The target was the GyrI-like small molecule binding protein from Kribbella.

Target sequence: MHTALIDNRTLAAQPTAVRRTVLRPGEAAVWISMTLREIAEALRCRRIVPSGFPFSRRHPAPDGMVVVEAGFPLALPVVTDGATQACELPAGPVAVTTHHGPYDKIDATHDLIADWLREHGARPAGDPWEIYHSPPIGSPDDWHTEIVQPFQPIG

Starting nanobody sequence: QVQLVESGGGVVQAGGSLRLSCAASGSNLNDYVMAWYRQAPGNVRRLVAAIFALFGWINYEDSVRGRFTISRDNAENTVSLQMNSLKPEDTAIYYCNVAKFVGLIAEKSESWGQGTQVTVSS

This is the structural model for those sequences.
């Protein structure tokens, strides 16, 4: 069995510009893509350069729905402007890994993080987020999505 | 409908440099990934480099990372590929490509340039 590379990091709090909605899970990918384009254009018009790649964060909701948050990290906090909100990704210890390949296979990579936490005496400390490093073109083997899972030690 | 015009190919000695350019005409290209592919004799066309400036995405094939630089000039609607430290294995026809995707899974509408030959001699 090939062990996935999972990196243990400690993050500072990360200012973000985001939008948020409630969706059925199957609707998320299109909404995230459209919304990221809108946020990126709004930031560009304000002369704000994101400090990293676009991301989304999903929180479970009742009745099989999901709260989806999509946006960009920023070097400095911004004022909320219209539908785009100032927000923050949490500081603290995180498990990080890269999912290689098509996005529709990403649940298996989330499962690897869950296994890693269990093996290292840790539990999730909030919902994970996904960071999108590449367009879905060329060979699918070259596509990659970073997954970040905040955690806390059990002991 | 996007039309692409490539330029900058030629013959160069190993270790040399070339700069490829691709001018794109058409409407709103902010939603397009702009890319360079190459096809060596007897091989399939493969992605060399891609840029999606709106999201800050810049990607390279491993064999060219550190040697090639893709860039986009939004004012001129051009994408360029600066190729340094060229090797004989870089010899290929280089194609400019634009592609639009929907969601995080590609559903693409593509346009291709005519190709420009790059030949690197030992």
């Amino acid at each position: 069995m090939h062990t996935a590379l999972i990196d243990n990091r400690t993050l500072a709090a990360q200012p973000t510009a985001v939008r948020r909605t409630v969706l059925r899970p199957g609707e998320a990918a299109v909404w995230i893509s459209m919304t990221l384009r809108e946020i990126a254009e709004a930031l560009r018009c304000r002369r704000i350069v994101p400090s990293g790649f676009p991301f989304s964060r999903r929180h479970p909701a009742p009745d099989g729905m999901v709260v989806v948050e999509a946006g960009f990290p920023l070097a400095l906090p911004v004022v909320t402007d219209g539908a785009t909100q100032a927000c923050e990704l949490p500081a603290g210890p995180v498990a990080v890994t890269t999912h290689h390949g098509p996005y529709d296979k990403i649940d298996a990579t989330h499962d690897l993080i869950a296994d890693w936490l269990r093996e290292h005496g840790a539990r999730p400390a909030g919902d994970p987020w996904e960071i999108y490093h590449s367009p879905p073109i060329g060979s699918p083997d070259d596509w990659h999505t970073e997954i970040v899972q905040p955690f806390q030690p059990i002991g | 409908q996007v039309q692409l015009v490539e330029s900058g190919g030629g013959v160069v000695q190993a270790g040399g440099s070339l700069r490829l350019s691709c001018a794109a005409s058409g409407s709103n290209l902010n939603d397009y990934v702009m890319a360079w592919y190459r096809q060596a004799p007897g091989n399939v066309r493969r992605l060399v480099a891609a840029i999606f400036a709106l999201f800050g995405w810049i990607n390279y094939e491993d064999s060219v990372r550190g040697r090639f630089t893709i860039s986009r000039d939004n004012a001129e609607n051009t994408v360029s590929l600066q190729m340094n430290s060229l090797k004989p294995e870089d010899t290929a026809i280089y194609y400019c490509n634009v592609a639009k995707f929907v969601g995080l899974i590609a559903e693409k509408s593509e346009s291709w340039g005519q190709g420009t030959q790059v030949t690197v001699s030992s």

All structures and binding outcomes here were predicted computationally, not measured.

The first design combined Phe55Gln and Trp57Tyr in the binder's CDR2 loop with Gly103Gln in CDR3. Phe55 had nestled among target Leu36, Arg37, Ala40, Pro54 and Phe72. Trp57 had covered target Phe53, Pro54 and Tyr132 through Pro135, hydrogen-bonding to the Tyr132 backbone, while Gly103's backbone bonded to target Ser33. The set was predicted to be severely damaging. No reliable pose emerged, perhaps because two broad aromatic contacts were disturbed together.

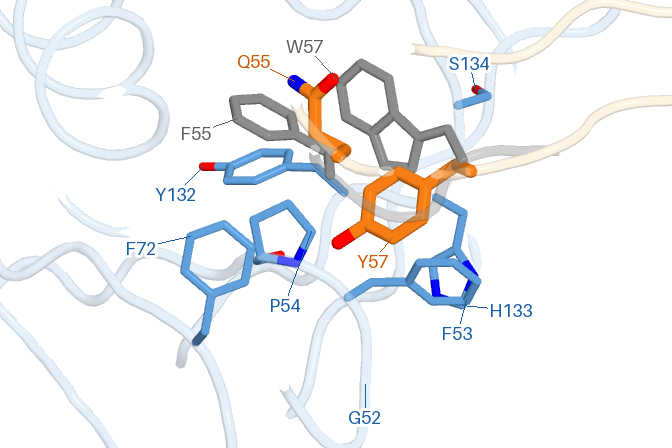
Trp57Tyr and Phe55Gln laid onto the earlier pose near target Phe53, Phe72 and Tyr132, with old side chains gray, new ones orange and target residues blue. These views use one predicted model apiece and draw its polar contacts as dashes; a bond that most other predictions lack is treated as absent in the text.

Next came Phe52Arg and Phe55Met in CDR2, with Phe101Leu in CDR3. Phe52 had grazed target Arg37, Phe55 had filled the neighboring patch, and Phe101 had touched target Pro136 and Arg37, making a backbone hydrogen bond to the latter. This was computed to be strongly unfavorable. The binder could not be placed confidently, leaving repulsion between the arginines as one conjecture.

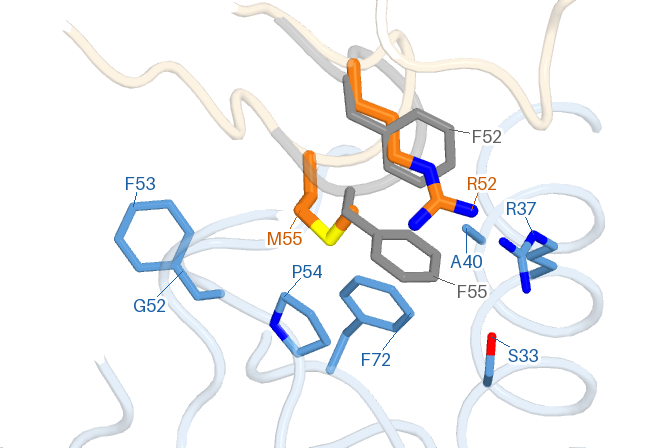
Phe55Met and Phe52Arg laid onto the earlier pose near target Arg37, Ala40 and Phe72.

Phe55Val alone replaced the ring lying between the target's Leu36 helix and Phe72. It was expected to hurt binding badly. No dependable pose remained, suggesting that valine, although hydrophobic, was too short to span this patch.

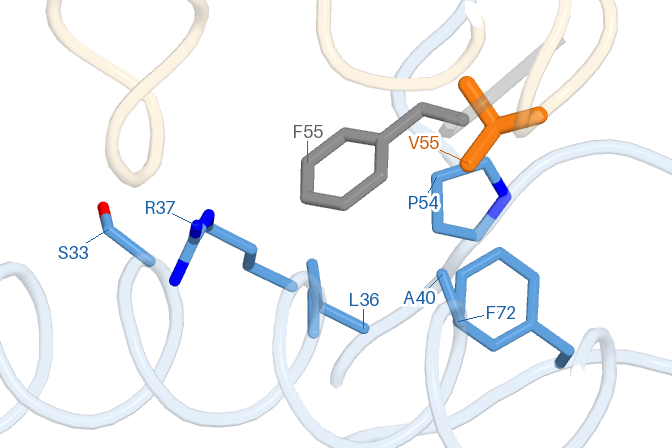
Phe55Val beside target Leu36, Ala40, Pro54 and Phe72.

Asp31Glu in CDR1 came with Gly56Asp in CDR2 and Ile105Tyr in CDR3. Asp31 had formed a salt bridge with target Arg37, while Gly56 and Ile105 had brushed target Phe53 and Pro136, respectively. The design was predicted to be highly damaging. Without a trustworthy pose, contacts could not explain why.

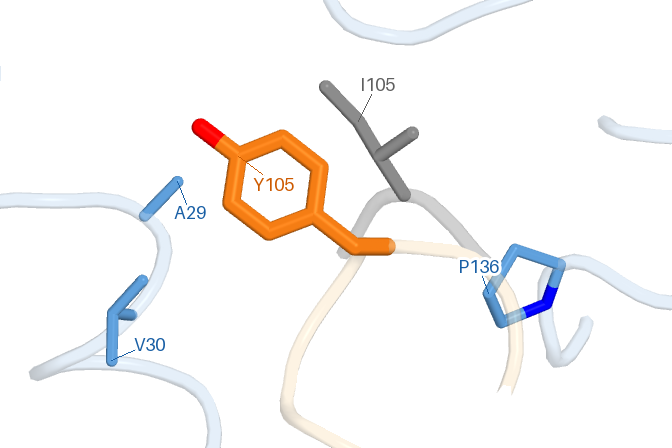
Ile105Tyr near target Ala29, Val30 and Pro136.

Asn59Lys changed a CDR2 residue resting against target Ser134. It was predicted to be tolerated without benefit, so the starting sequence remained the running best. Lysine hydrogen-bonded to the backbone of target Ile137, apparently trading one modest contact for another.

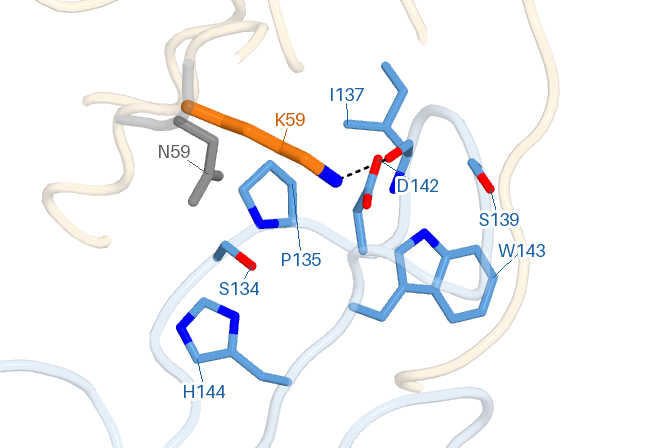
Asn59Lys near target Ser134, Ile137 and Asp142.

Leu104Thr shortened a CDR3 side chain that lay against target Tyr103 and Tyr132. The substitution was computed to be unfavorable. Threonine only skimmed target Val30, and although the binder gained contacts with target Ile137, these probably could not replace leucine's nonpolar packing against the tyrosines.

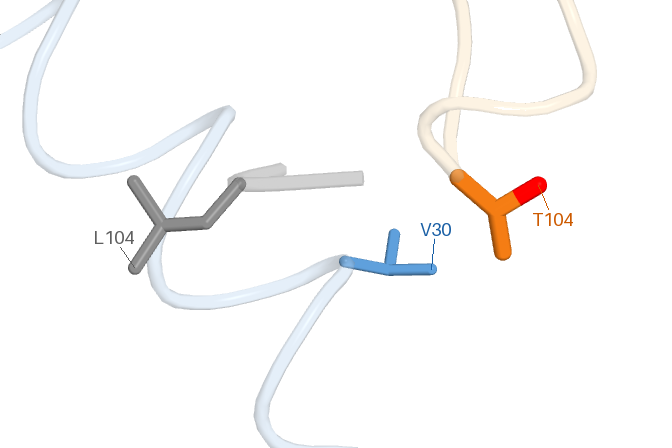
Leu104Thr near target Val30, with the old binder laid onto the new pose.

Lys108Pro altered a CDR3 position with no lasting target contact. It was expected to help, and became the running best. Proline also stayed clear of the target, but binder Phe52, Trp57 and Asn59 gained contacts with target Arg37, Pro136 and Pro135, respectively, while some others lapsed. Proline restricts the backbone and may have steadied the loop.

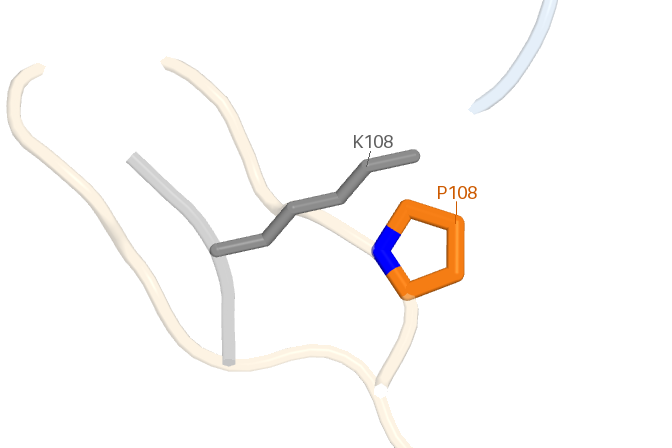
Lys108Pro, with the old binder laid onto the new pose and no target residue close enough to draw.

Phe52Trp, Phe55Val and Leu104Ser were added to that design. Phe52 had leaned on target Arg37, Phe55 on its hydrophobic patch, and Leu104 on target Ala29 and Tyr103. Together they were computed to be very unfavorable. Trp52 still met Arg37, but Val55 retained only target Phe72, Ser104 lay on target Ala29 and Val30, and binder Asp31 lost its salt bridge. Shrinking two hydrophobic anchors was the likely cost, consistent with the single substitutions.

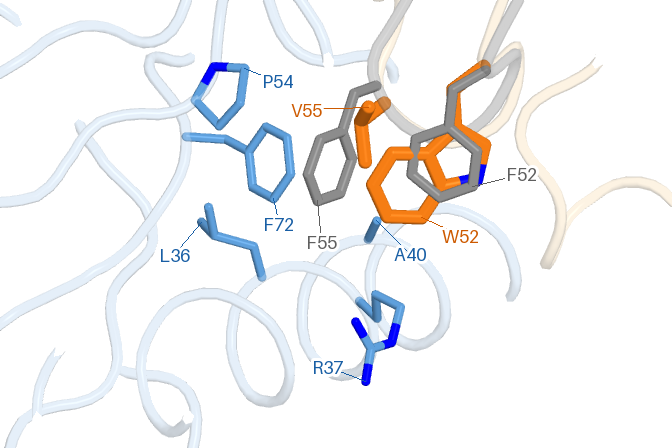
Phe55Val and Phe52Trp near target Leu36, Arg37 and Phe72.

Another design joined Asp31Pro, Phe52Leu and Ile105Tyr. Asp31 and Phe52 had both engaged target Arg37, and Ile105 had touched target Trp143. The combination was expected to hurt greatly. Tyr105 reached target Tyr103 as well as Trp143, but Pro31 hardly met Arg37 and Leu52 had no stable partner. Depriving the arginine of its countercharge and aromatic neighbor plausibly contributed.

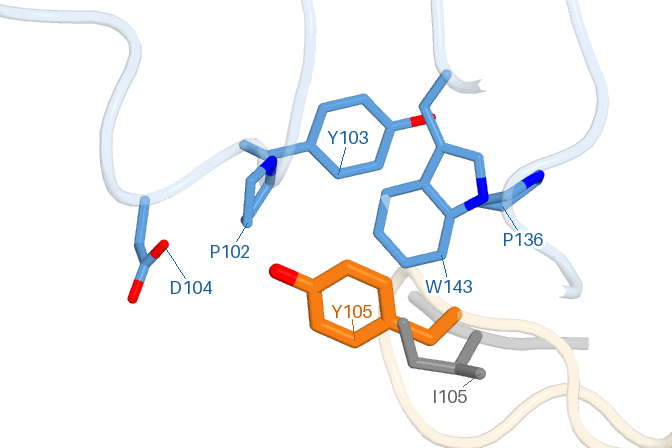
Ile105Tyr near target Tyr103, Pro136 and Trp143.

Ala99Tyr enlarged a CDR3 residue that just reached target Ile137. It was predicted to be very damaging. Tyrosine pressed against Ile137, but binder Val33 lost that contact, and binder Trp57 and Phe101 lost packing against target Pro136 and Arg37, respectively. The ring probably crowded an already fitted region.

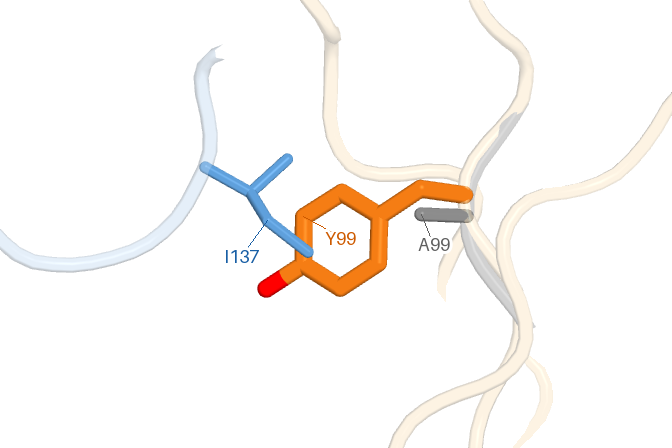
Ala99Tyr beside target Ile137.

Ala53Glu in CDR2 was combined with Phe101Leu and Ser109Asn in CDR3. Of the old residues, only Phe101 had consistently touched the target, at Arg37 and Pro136. The design was predicted to be advantageous, and all three substitutions joined Lys108Pro in the running best. Leu101 kept the Pro136 contact, while Glu53 and Asn109 found no steady partners. Binder Asn59 and framework Tyr37 gained hydrogen bonds to the backbones of target His133 and Gly138, respectively, although binder Gly103 lost its bond and Phe52 its packing. The nanobody may have settled more comfortably against this target loop.

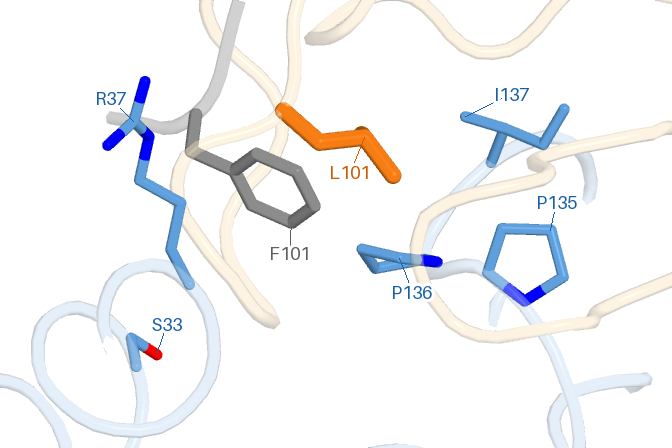
Phe101Leu near target Arg37, Pro136 and Ile137.

Gly56Ile added a side chain where the binder had only brushed target Phe53. It was computed to be roughly neutral and was not kept. Isoleucine lay against target Gly52 and Phe53, and binder Leu54 reached target Arg44. The extra packing may have been offset by losing glycine's backbone freedom.

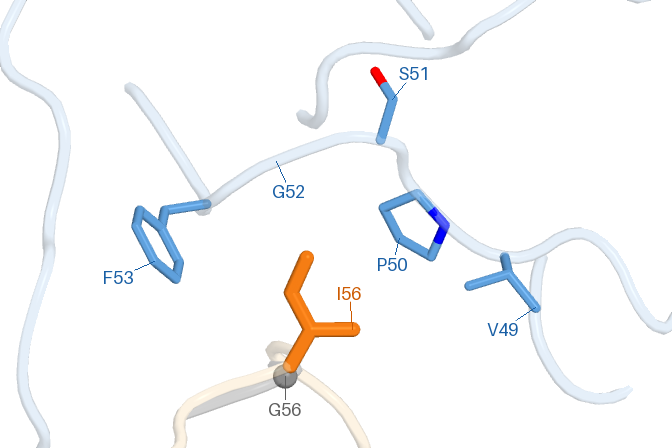
Gly56Ile beside target Gly52 and Phe53.

Ala35Pro in CDR1 was tried with Leu54Val and Trp57Tyr in CDR2. Ala35 had grazed target Ile137, Leu54 had touched target Ala40, and Trp57 had spanned target Phe53 and Tyr132 through Pro136. This was expected to hurt severely. No convincing pose was found, as with the earlier design containing Trp57Tyr, although proline could also have distorted the binder's fold.

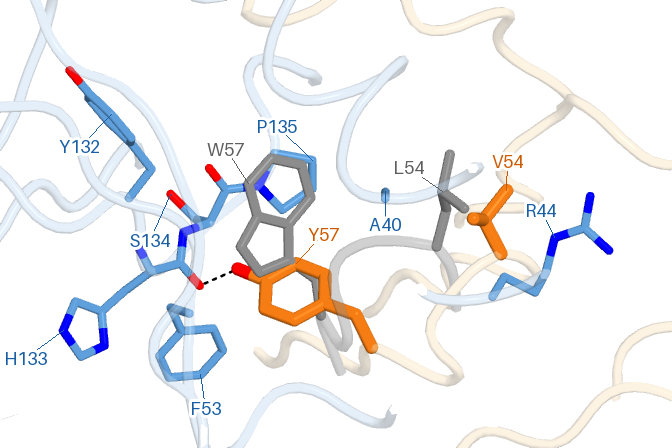
Trp57Tyr and Leu54Val near target Ala40, Phe53 and Tyr132.

Leu104Val trimmed a residue that now contacted target Leu36, Tyr103 and Tyr132 and made a backbone hydrogen bond to target Ser33. It was predicted to be damaging. Valine made only glancing contacts, and binder Ile105 came away from Ser33. Like threonine, valine is shorter than leucine and branches nearer the backbone, so reach and shape seemed to matter beyond hydrophobicity.

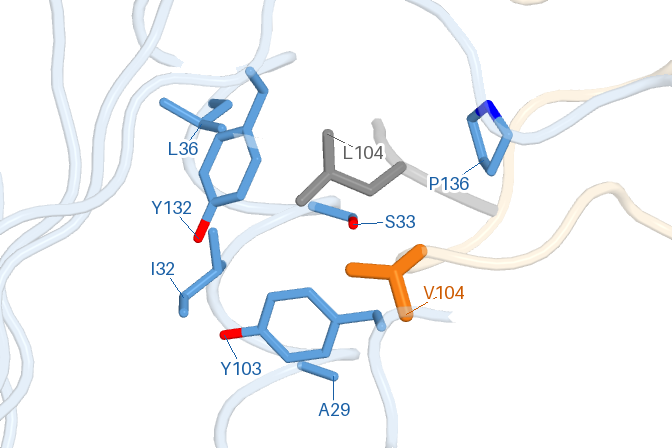
Leu104Val near target Ser33, Leu36, Tyr103 and Tyr132.

Gly56Tyr, Asn59Asp and Ile105Gly followed. Gly56 had skimmed target Phe53, Asn59 had bonded to target His133 and touched Ser134, and Ile105 had rested on target Ser33. The result was computed to be strongly unfavorable. Tyr56 found target Val49 and Pro50, but Asp59 and Gly105 scarcely reached the target. Charged aspartate cannot donate a side-chain hydrogen bond, and glycine may have loosened CDR3, though neither effect was isolated.

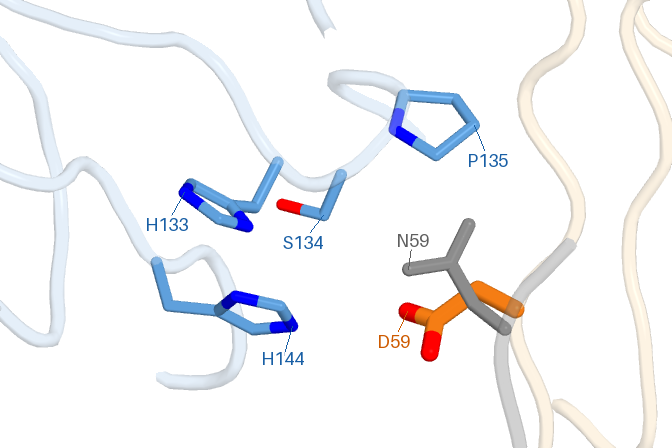
Asn59Asp near target His133, Ser134 and Pro135.

Leu101Phe restored the original ring where leucine had touched target Pro136. It was predicted to be highly damaging. Phenylalanine kept that contact and made a backbone hydrogen bond to target Arg37, yet binder Val33, Leu104 and Ile105 lost contacts with target Ile137, Leu36 and Ser33, respectively. The ring probably displaced its neighbors, supporting a role for leucine in the earlier three-substitution gain.

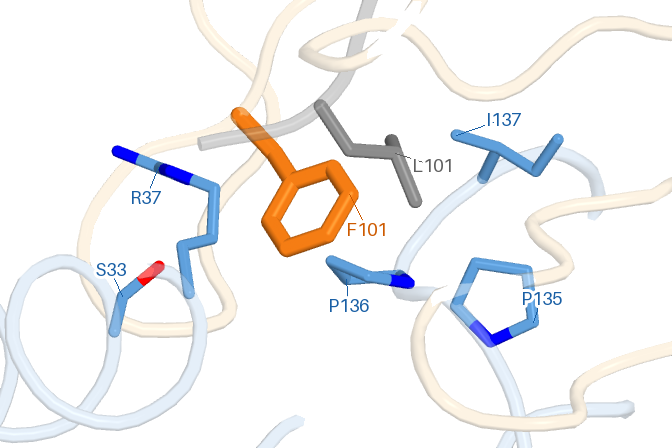
Leu101Phe near target Ser33, Arg37 and Pro136.

The best design overall carried Ala53Glu, Phe101Leu, Lys108Pro and Ser109Asn. It was computed to be far more favorable than the start, with a confidently modelled interface.

Final sequence: QVQLVESGGGVVQAGGSLRLSCAASGSNLNDYVMAWYRQAPGNVRRLVAAIFELFGWINYEDSVRGRFTISRDNAENTVSLQMNSLKPEDTAIYYCNVAKLVGLIAEPNESWGQGTQVTVSS

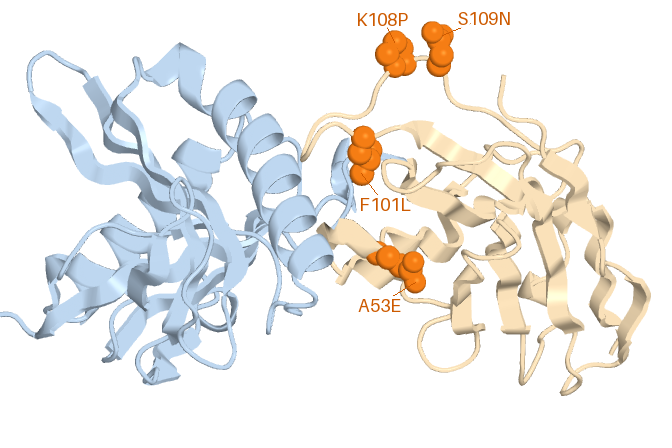
The final complex, with the target pale blue, the binder pale orange and side chains differing from the start as orange spheres.

For this target, the predictions favored a binder with phenylalanine at 55 to span the hydrophobic patch by target Phe72, leucine at 104 to reach target Tyr103 and Tyr132, and leucine rather than phenylalanine at 101 against target Pro136. The best design also kept Trp57 along target Tyr132 through Pro136 and Asp31 opposite target Arg37, though neither was varied alone. Binder Tyr37 and Asn59 supplied hydrogen bonds to the target's loop backbone, with lysine tolerated at 59 in the starting design, and proline at 108 appeared to help indirectly. The predictions disfavored short, branched side chains at binder positions 55 and 104 and bulky rings at 99 and 101, and gave no reward for extra packing at 56.